The nanobody covered a largely helical surface of RecX, a regulatory protein from Pseudomonadota, where a hydrophobic patch was bordered by arginines, a glutamate and a tyrosine. All structures and binding outcomes described here were computational predictions, and none was measured in an experiment.

Target sequence: MFDPADRRKQILYKAVAALARRERSRLGLYKKLSETFNEEGDKELINSVLDELVNKKYLSDERYARIQVLTRSARYGDRKLFWNLQRDGVSREIAEEALKQNEESEYDRALVLWKRKFGMPPGDYKERAKQIRFLASRGFTFKTIEKVLNCELPGQLPRPKGRGLKKPLVD

Starting nanobody: EVKLVESGGGLVQPGGSLRLSCAASGSDLIIYLMGWYRQTPGKQRDLVADILSESNIYYGDSVKGRFTISRDNTKNTVYLQMNSLKPEDTAVYYCYGLSEFGNDYWGQGTQVTVSS

This is the structural model for those sequences.
């Protein structure tokens, strides 16, 4: 049998210690606390602690979303970032606002990654699928992938004709 | 789960035409690259054509000029118009899709037979 006031203090201490290490979503912190505090009545105590921390601004899904976008947008496209934020319990509205505040375009981020990974346009259909798969797996949009594959780079070799990488319609 | 459903295969005379369709269904995932492969018994699947967009299309050398790939992005459907068919075009034709997030999907295959 736990004294509820003491139990709540234990939950609060763990929550504050977790937030001191990094920003967390409300759902992420709930799940972390639930690993330790899983007895009858603990669910209500955890939510009470999380409500207090939100009210005091120690816990913020808005800050969490912004930091995730800022730190991960160099490696991922907007669809991956959005999907990961929703998985972490961030509302659609908060996730969309965090993505809007990103100052770098998705194209510029994708182009940097593409240059580092491949550095040249695909020479055959297998490489074409490989480059599309890489960018798609990072969550870049169709429009972004198409722009990257059609880009021209200084010193880049001409693309092979007839491989579907040029704009002509099929005869 | 994404499911690719082909239609339009069949038997046709040399010099004839067929139109294949493939629709992606069963998920909200977007299919980025769509295309067609073909396979004869005992051999690997070979690319027939793929399409990222109307300005980004690839054809295998043996079908260029005879086959036309197109897509309707609002329906996640790819089409293959096959003209001037030859006996060597006889194969099972598989729809292929490469989704957002980088997963590959294959249809069940549809038989195309070009014979007198």
């Amino acid at each position: 049998m736990f004294d509820p006031a003491d139990r709540r203090k234990q939950i609060l201490y763990k929550a504050v210690a977790a937030l001191a290490r990094r920003e967390r979503s409300r759902l992420g912190l709930y799940k972390k606390l639930s690993e330790t505090f899983n007895e009858e009545g603990d669910k209500e105590l955890i939510n009470s602690v999380l409500d207090e921390l939100v009210n005091k601004k120690y816990l913020s899904d808005e800050r969490y979303a912004r930091i995730q976008v800022l730190t991960r947008s160099a490696r991922y496209g907007d669809r991956k970032l959005f999907w990961n934020l929703q998985r972490d319990g961030v509302s659609r509205e908060i996730a969309e606002e965090a993505l809007k505040q990103n100052e770098e375009s998705e194209y510029d981020r994708a182009l940097v990654l593409w240059k580092r990974k491949f550095g040249m346009p695909p020479g055959d259909y297998k490489e074409r699928a490989k480059q599309i798969r890489f960018l798609a797996s990072r969550g870049f949009t169709f429009k972004t992938i198409e722009k990257v594959l059609n880009c021209e780079l200084p010193g880049q070799l001409p693309r092979p004709k007839g491989r579907g990488l040029k704009k002509p319609l099929v005869d | 789960e994404v499911k690719l459903v082909e239609s339009g295969g069949g038997l046709v005379q040399p010099g004839g035409s067929l139109r294949l369709s493939c629709a992606a269904s069963g998920s909200d995932l977007i299919i980025y690259l769509m295309g067609w492969y073909r396979q004869t018994p005992g051999k690997q699947r070979d690319l027939v054509a793929d399409i990222l967009s109307e300005s980004n299309i690839y054809y295998g050398d043996s079908v260029k000029g005879r086959f036309t790939i197109s897509r309707d992005n609002t329906k996640n459907t790819v089409y293959l118009q096959m003209n001037s068919l030859k006996p060597e075009d006889t194969a099972v034709y598989y729809c292929y899709g490469l989704s957002e997030f980088g997963n590959d999907y294959w249809g069940q295959g549809t038989q195309v037979t070009v014979s007198s």

Residues were numbered sequentially along each chain, without an antibody numbering scheme. In the starting model, binder Y32 lay against target A136, T141, F142 and I145 and hydrogen-bonded to the backbone of F140 and F142. Binder L33, L52 and L98 surrounded target I132, while Y37, L47 and Y58 gathered around target Y125. Binder D50, E100 and D104 formed salt bridges with target R128, R79 and R133, respectively. Each step introduced several mutations into the parent, the best nanobody up to that point, and was judged against it.

Step 1 combined Y32L, S55N and Y59M and was predicted to destabilize the complex severely. No reliable binding pose emerged. Leucine lacked the ring and hydroxyl that Y32 in CDR1 had presented to the target patch around F142, a plausible cost. In CDR2, S55 had hydrogen-bonded to target E146, whereas Y59 had made no consistent contact. The starting design remained the parent.

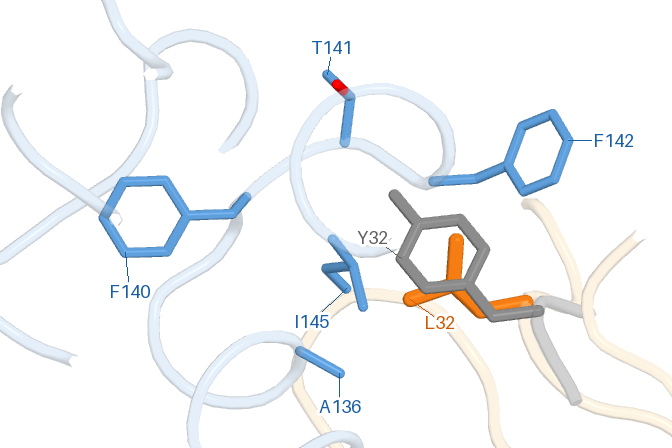
Y32L near target A136, F140, T141, F142 and I145, with the old side chain in gray, the new one in orange and target residues in blue. Throughout, dashed lines are the polar contacts of just the one model drawn; the text goes by what most predictions agree on, which may be fewer bonds.

In step 2, N56S, Y58F and G102A were predicted to destabilize the complex, and were not kept. The shorter S56 in CDR2 retained hydrogen bonds to target R128 but lost the one to N150. F58 still rested on target Y125, and A102 in CDR3 pressed against target R133, A136 and S137, which glycine had only grazed. The lost bond may have mattered, or the added methyl may have crowded the loop.

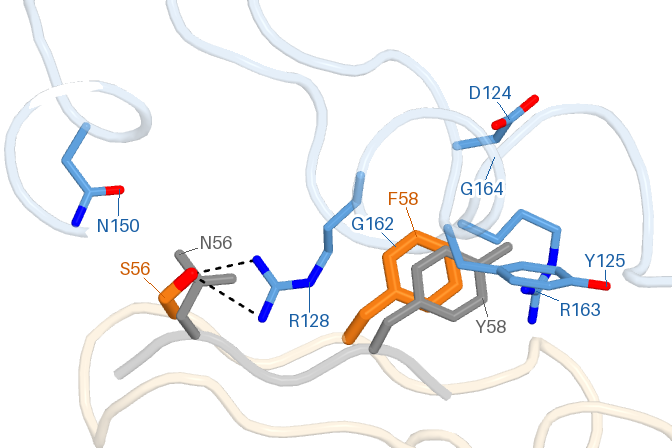
Y58F and N56S with target Y125, R128 and N150.

Step 3 joined N56S to L98F and G102N, with a large predicted destabilization. The variant could not be placed with confidence and was discarded. L98 in CDR3 had fitted against target I132 and R133, with G102 also close to that helix, so enlarging both may have exceeded the available room.

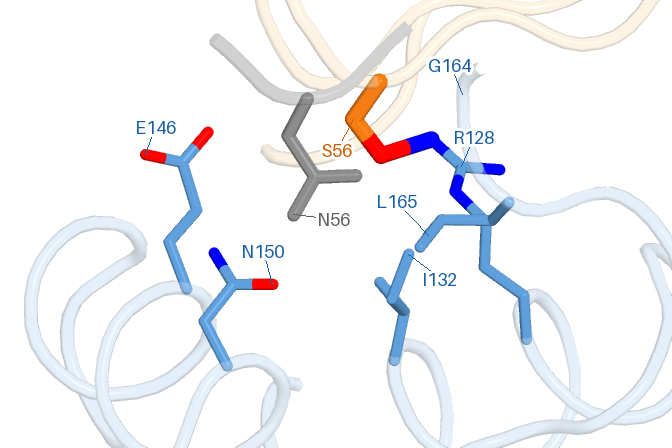
N56S near target R128, E146 and N150.

L52Y, Y58T and D104F, in step 4, were predicted to destabilize the complex greatly. No dependable pose was obtained, and the parent stood. Tyrosine added bulk where L52 in CDR2 had sat among target I132, F142 and E146, and threonine offered less surface to target Y125. Phenylalanine could not reproduce the salt bridge from D104 in CDR3 to target R133.

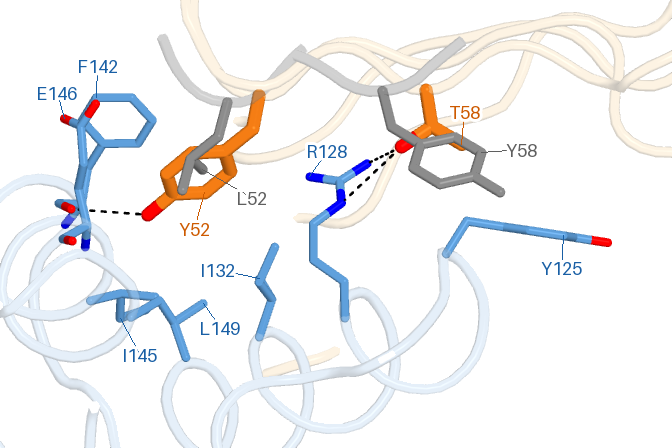
L52Y and Y58T with target Y125, I132, F142 and E146.

For step 5, D50G, Y59E and L98Y, the prediction was a strongly destabilized complex with no settled pose. Glycine removed the CDR2 carboxylate that had paired with target R128, and position 98 again received an aromatic ring where leucine had met target I132. Either could have been damaging, and the set was dropped.

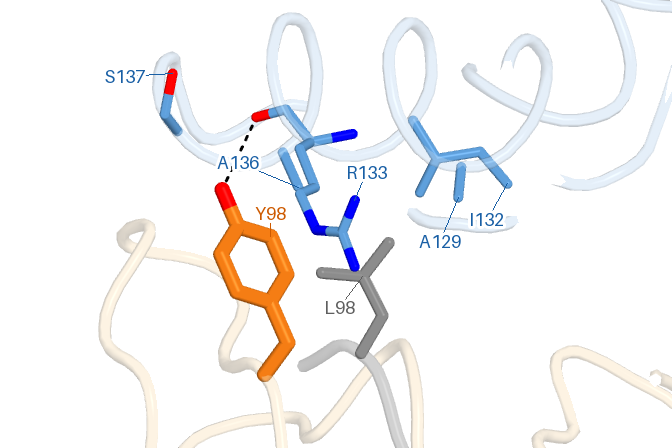
L98Y near target A129, I132, R133 and A136.

Step 6 introduced D50E, S55T and G102Q, which were predicted to destabilize the complex substantially and were rejected. The pose was uncertain. Glutamate preserved the charge facing target R128 and threonine the hydroxyl facing E146, but both altered the geometry. Those changes, or a long glutamine in place of G102, may have been hard to accommodate.

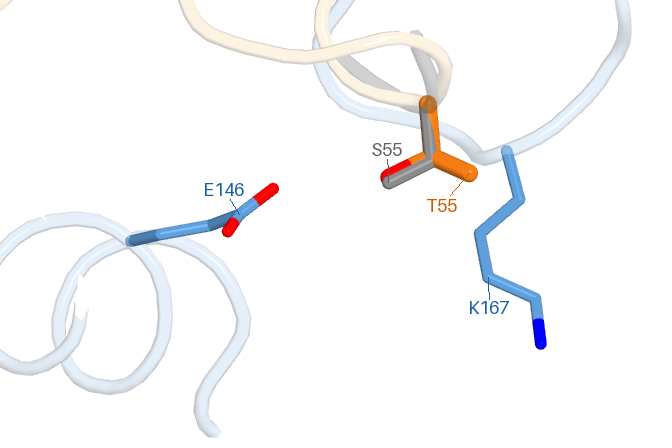
S55T near target E146 and K167, with the variant overlaid on the parent's pose.

Step 7 brought together Y58M, L98I and F101Y and was predicted to stabilize the complex. The flexible M58 touched target R128 as well as Y125, and I98 added target A129 to its contacts with I132 and R133, while binder L33 lost touch with A129. In CDR3, Y101 leaned on target R79, giving up the backbone hydrogen bond to A136 and the contact with G139 that F101 had made. Binder Y96 gained a hydrogen bond to target R133, and E100 a backbone one to R79. Better nonpolar fit and these new bonds may both have helped, but no mutation could be credited alone. This variant became the parent.

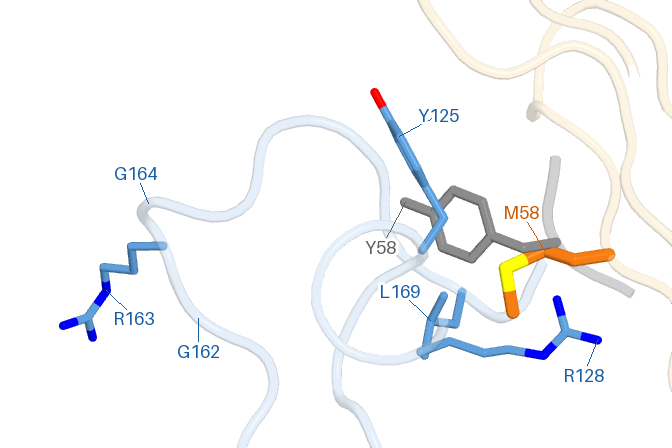
Y58M with target Y125 and R128.

In step 8, Y32H, M58E and the reversion I98L were predicted to destabilize the complex sharply. The model found no convincing pose, and the parent was retained. Histidine offered a smaller, more polar ring to the target patch around F142, while glutamate put a charge where methionine had lain against target Y125 and R128. Leucine 98 had supported a pose in the starting design, making the other two changes likelier causes.

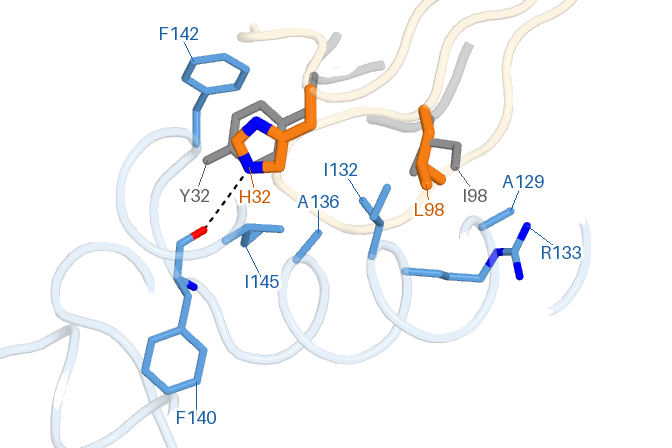
Y32H and I98L with target A129, I132, A136, F140 and F142.

Y32F, L33A and I57L made up step 9, and the complex was predicted to be far less stable. F32 kept the nonpolar contacts of tyrosine but lost both hydrogen bonds to the target backbone, suggesting a role for the hydroxyl. The smaller A33 in CDR1 still touched target I132, although binder L52 no longer did. L57 in CDR2, like isoleucine, only brushed target R128. A new hydrogen bond from binder S55 to target N150 evidently did not compensate, and the variant was set aside.

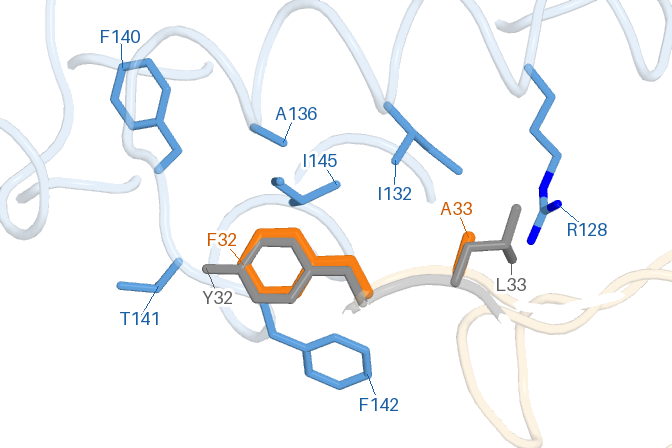
Y32F and L33A with target I132, A136, F140, F142 and I145.

Step 10 changed CDR2 through D50N, L52V and S53V, and was predicted to destabilize the complex heavily. Neutral N50 reduced the salt bridge with target R128 to a hydrogen bond. The shorter V52 reached target F142 but not I132 or E146, and V53 traded a hydrogen bond to E146 for contact with F142. Both charge pairing and coverage of I132 appeared to suffer, and the parent was unchanged.

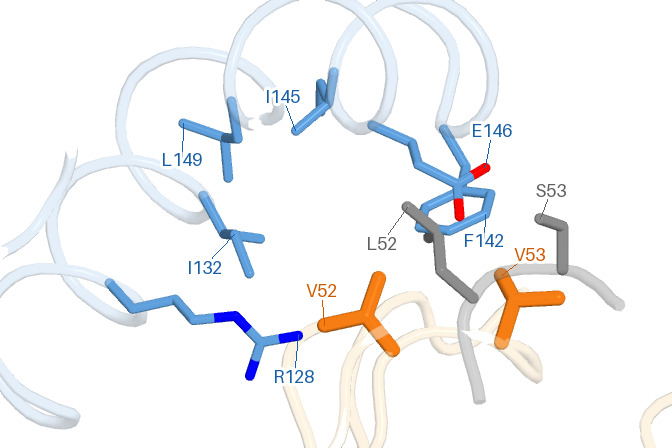
L52V and S53V with target I132, F142 and E146.

With L52G, S55R and Y96Q, step 11 was predicted to destabilize the complex markedly, yielding no trustworthy pose. Glycine removed the side chain that had covered target I132 and F142, and glutamine replaced the CDR3 tyrosine bonded to target R133. Arginine 55 might in principle have paired with target E146, but the combination was not adopted.

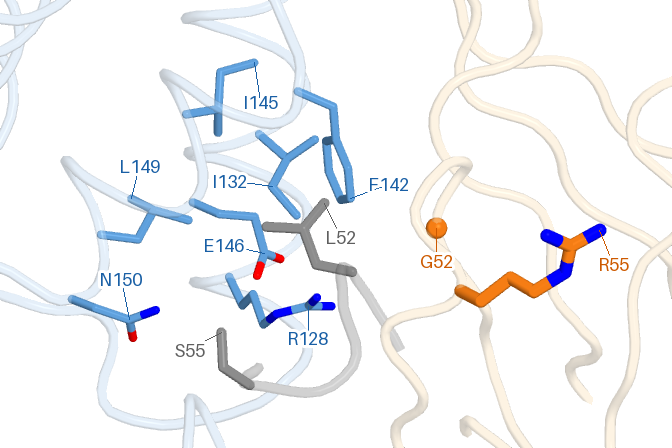
L52G and S55R with target I132, F142, E146 and N150.

Step 12 comprised S53N, E100P and D104K, for which a major destabilization was predicted. Without a clear pose, the cause could only be inferred. Proline abolished the CDR3 carboxylate paired with target R79, lysine placed a positive charge opposite target R133, and asparagine enlarged a residue beside target E146. None was carried forward.

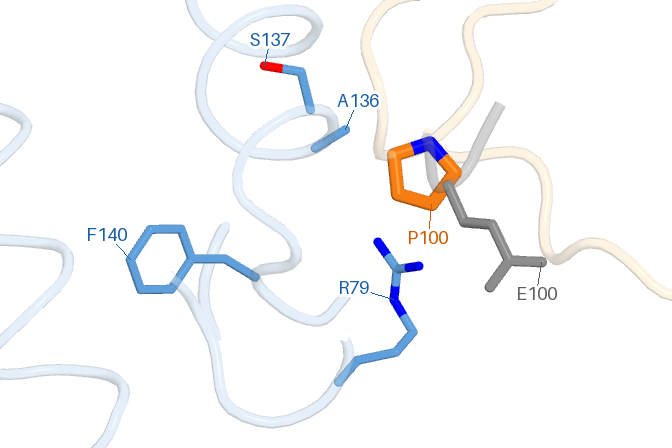
E100P near target R79, A136 and S137, with the variant overlaid on the parent's pose.

L33G, D50R and I57V were predicted in step 13 to destabilize the complex drastically. The nanobody had no well-defined placement, and the parent stayed. Arginine 50 would be expected to repel target R128, the former partner of aspartate, and glycine 33 left no side chain to meet target I132. Position 57 had contributed little direct contact.

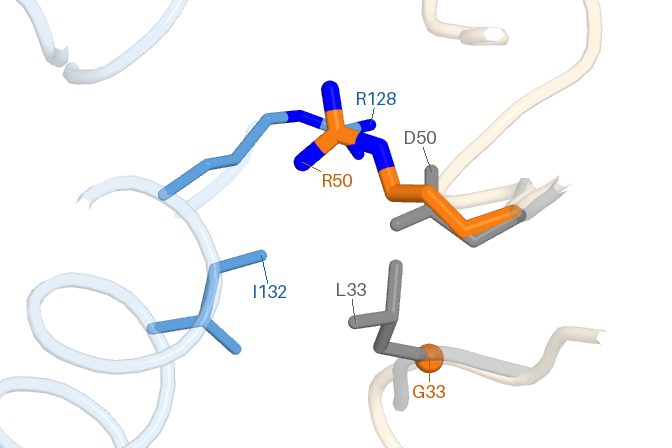
D50R and L33G with target R128 and I132, the variant overlaid on the parent's pose.

Step 14 tested Y32N, L52I and Y101H, which were predicted to leave the complex much less stable and were discarded. No credible pose resulted. Asparagine probably could not span the target patch covered by Y32, isoleucine moved the branch point of the side chain beside target I132, and histidine shrank the ring next to target R79.

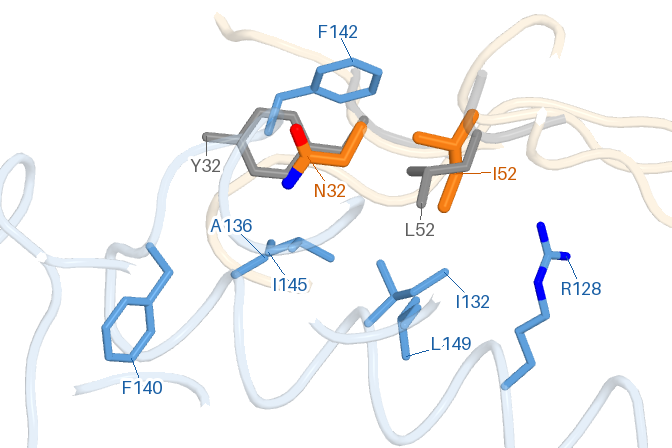
Y32N and L52I with target I132, A136, F142 and I145, the variant overlaid on the parent's pose.

In step 15, S53N, M58V and D104E were predicted to destabilize the complex profoundly. The nanobody shifted on the target. N53 lost the hydrogen bond to target E146, V58 met target Y125, K126 and A129 but not R128, and E104 rested on target S137 without a salt bridge. Target R133 instead paired with binder D50 and touched L33, and I98 reached target A136. Binder Y32 lost target A136, I145 and its bond to F142, which may have outweighed these gains. The parent was kept.

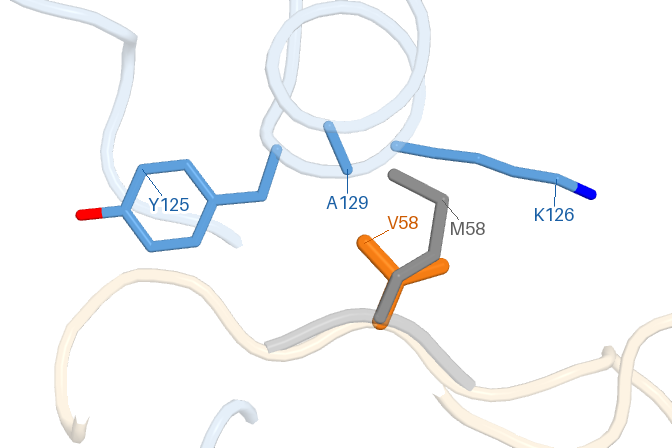
M58V with target Y125, K126 and A129, the parent overlaid on the new pose.

Step 16, with L33R, D50T and L52F, was predicted to destabilize the complex severely and gave no reliable pose. It brought a charge and a bulky ring to the two positions beside hydrophobic target I132 and removed the acid facing target R128. Any of these could have contributed, and all were abandoned.

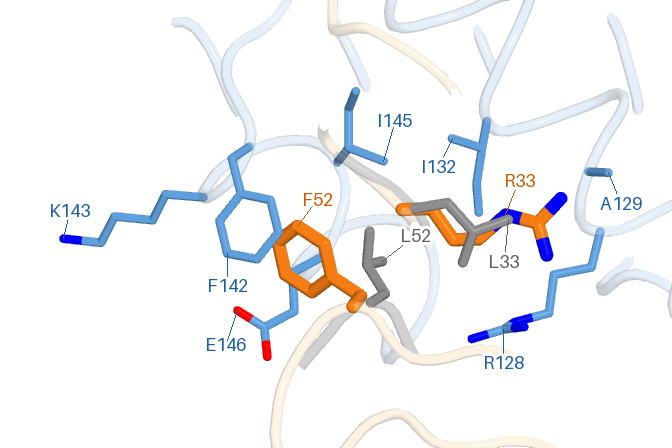
L52F and L33R with target R128, I132 and F142, the variant overlaid on the parent's pose.

Step 17 combined L29I, I30T and S53G and was predicted to stabilize the complex. CDR1 positions 29 and 30 made no consistent target contact before or after. G53 gave up the hydrogen bond to target E146 and only skimmed F142, while binder N56 settled against E146. Binder Y32 lost its bond to the backbone of target F142, and L52 lost contact with that residue. These contacts did not explain the gain, which may have arisen from loop conformation. The variant became the parent.

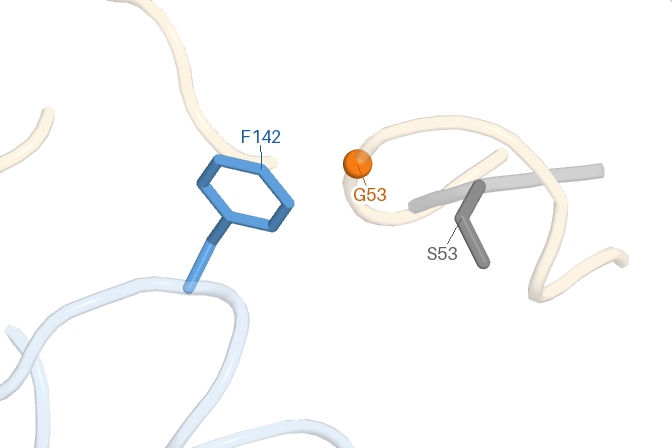
S53G near target F142, with the preceding parent overlaid on the new pose.

Y32L, Y96S and Y101R, in step 18, were predicted to destabilize the complex strongly and were not retained. In a displaced pose, L32 kept target A136 and F142 but lost T141, I145 and the hydrogen bond to F140. S96 still bonded to target R133, and R101 lay against target W83, whereas Y101 had by then only grazed R79, A136 and S137. Framework residues Y37 and D46 both lost their hold on target Y125. New contacts, including a salt bridge from D46 to target K126, apparently did not offset the losses.

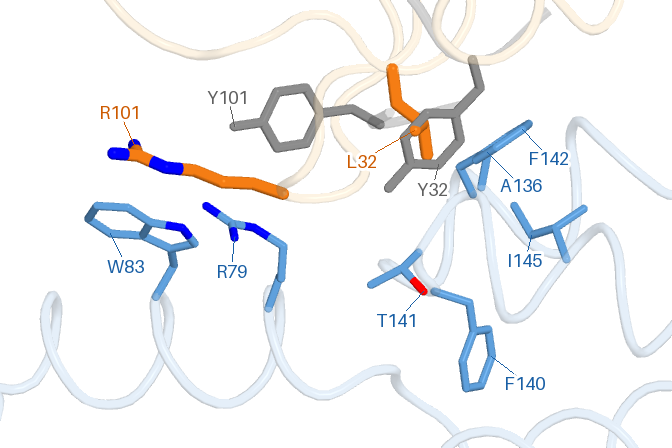
Y32L and Y101R with target R79, W83, A136, F142 and I145.

The best design was that of step 17, carrying L29I, I30T, S53G, Y58M, L98I and F101Y. It was predicted to form a much more stable complex than the starting nanobody, although its modelled interface was only moderately certain.

Final nanobody: EVKLVESGGGLVQPGGSLRLSCAASGSDITIYLMGWYRQTPGKQRDLVADILGESNIMYGDSVKGRFTISRDNTKNTVYLQMNSLKPEDTAVYYCYGISEYGNDYWGQGTQVTVSS

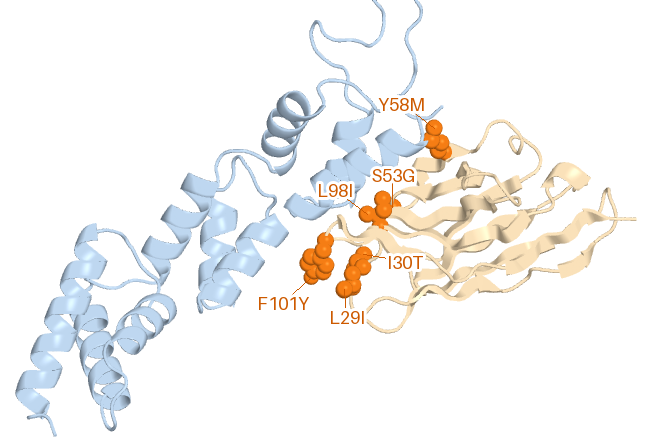
The whole final complex, with the target in pale blue, the nanobody in pale orange and side chains that differ from the start as orange spheres.

Because mutations were always made in groups, preferences at single positions remained inferences. The predictions favored tyrosine at binder position 32, covering target A136, T141, F142 and I145 and bonding to the backbone of F140. They favored medium aliphatic side chains around target I132, namely L33, L52 and I98, and methionine at 58 against target Y125 and R128, with framework Y37, D46 and L47 also holding Y125. Around this core, they favored acids facing the target's arginines: D50 for R128, E100 for R79 and D104 for R133, supported by N56 at R128 and Y96 at R133. Glycine suited positions 53 and 102. The changes to avoid, judging from the predictions, were replacing Y32, shrinking the side chains around target I132 or making them aromatic, enlarging positions 53, 55 or 102, and removing, reversing or lengthening the acidic side chains.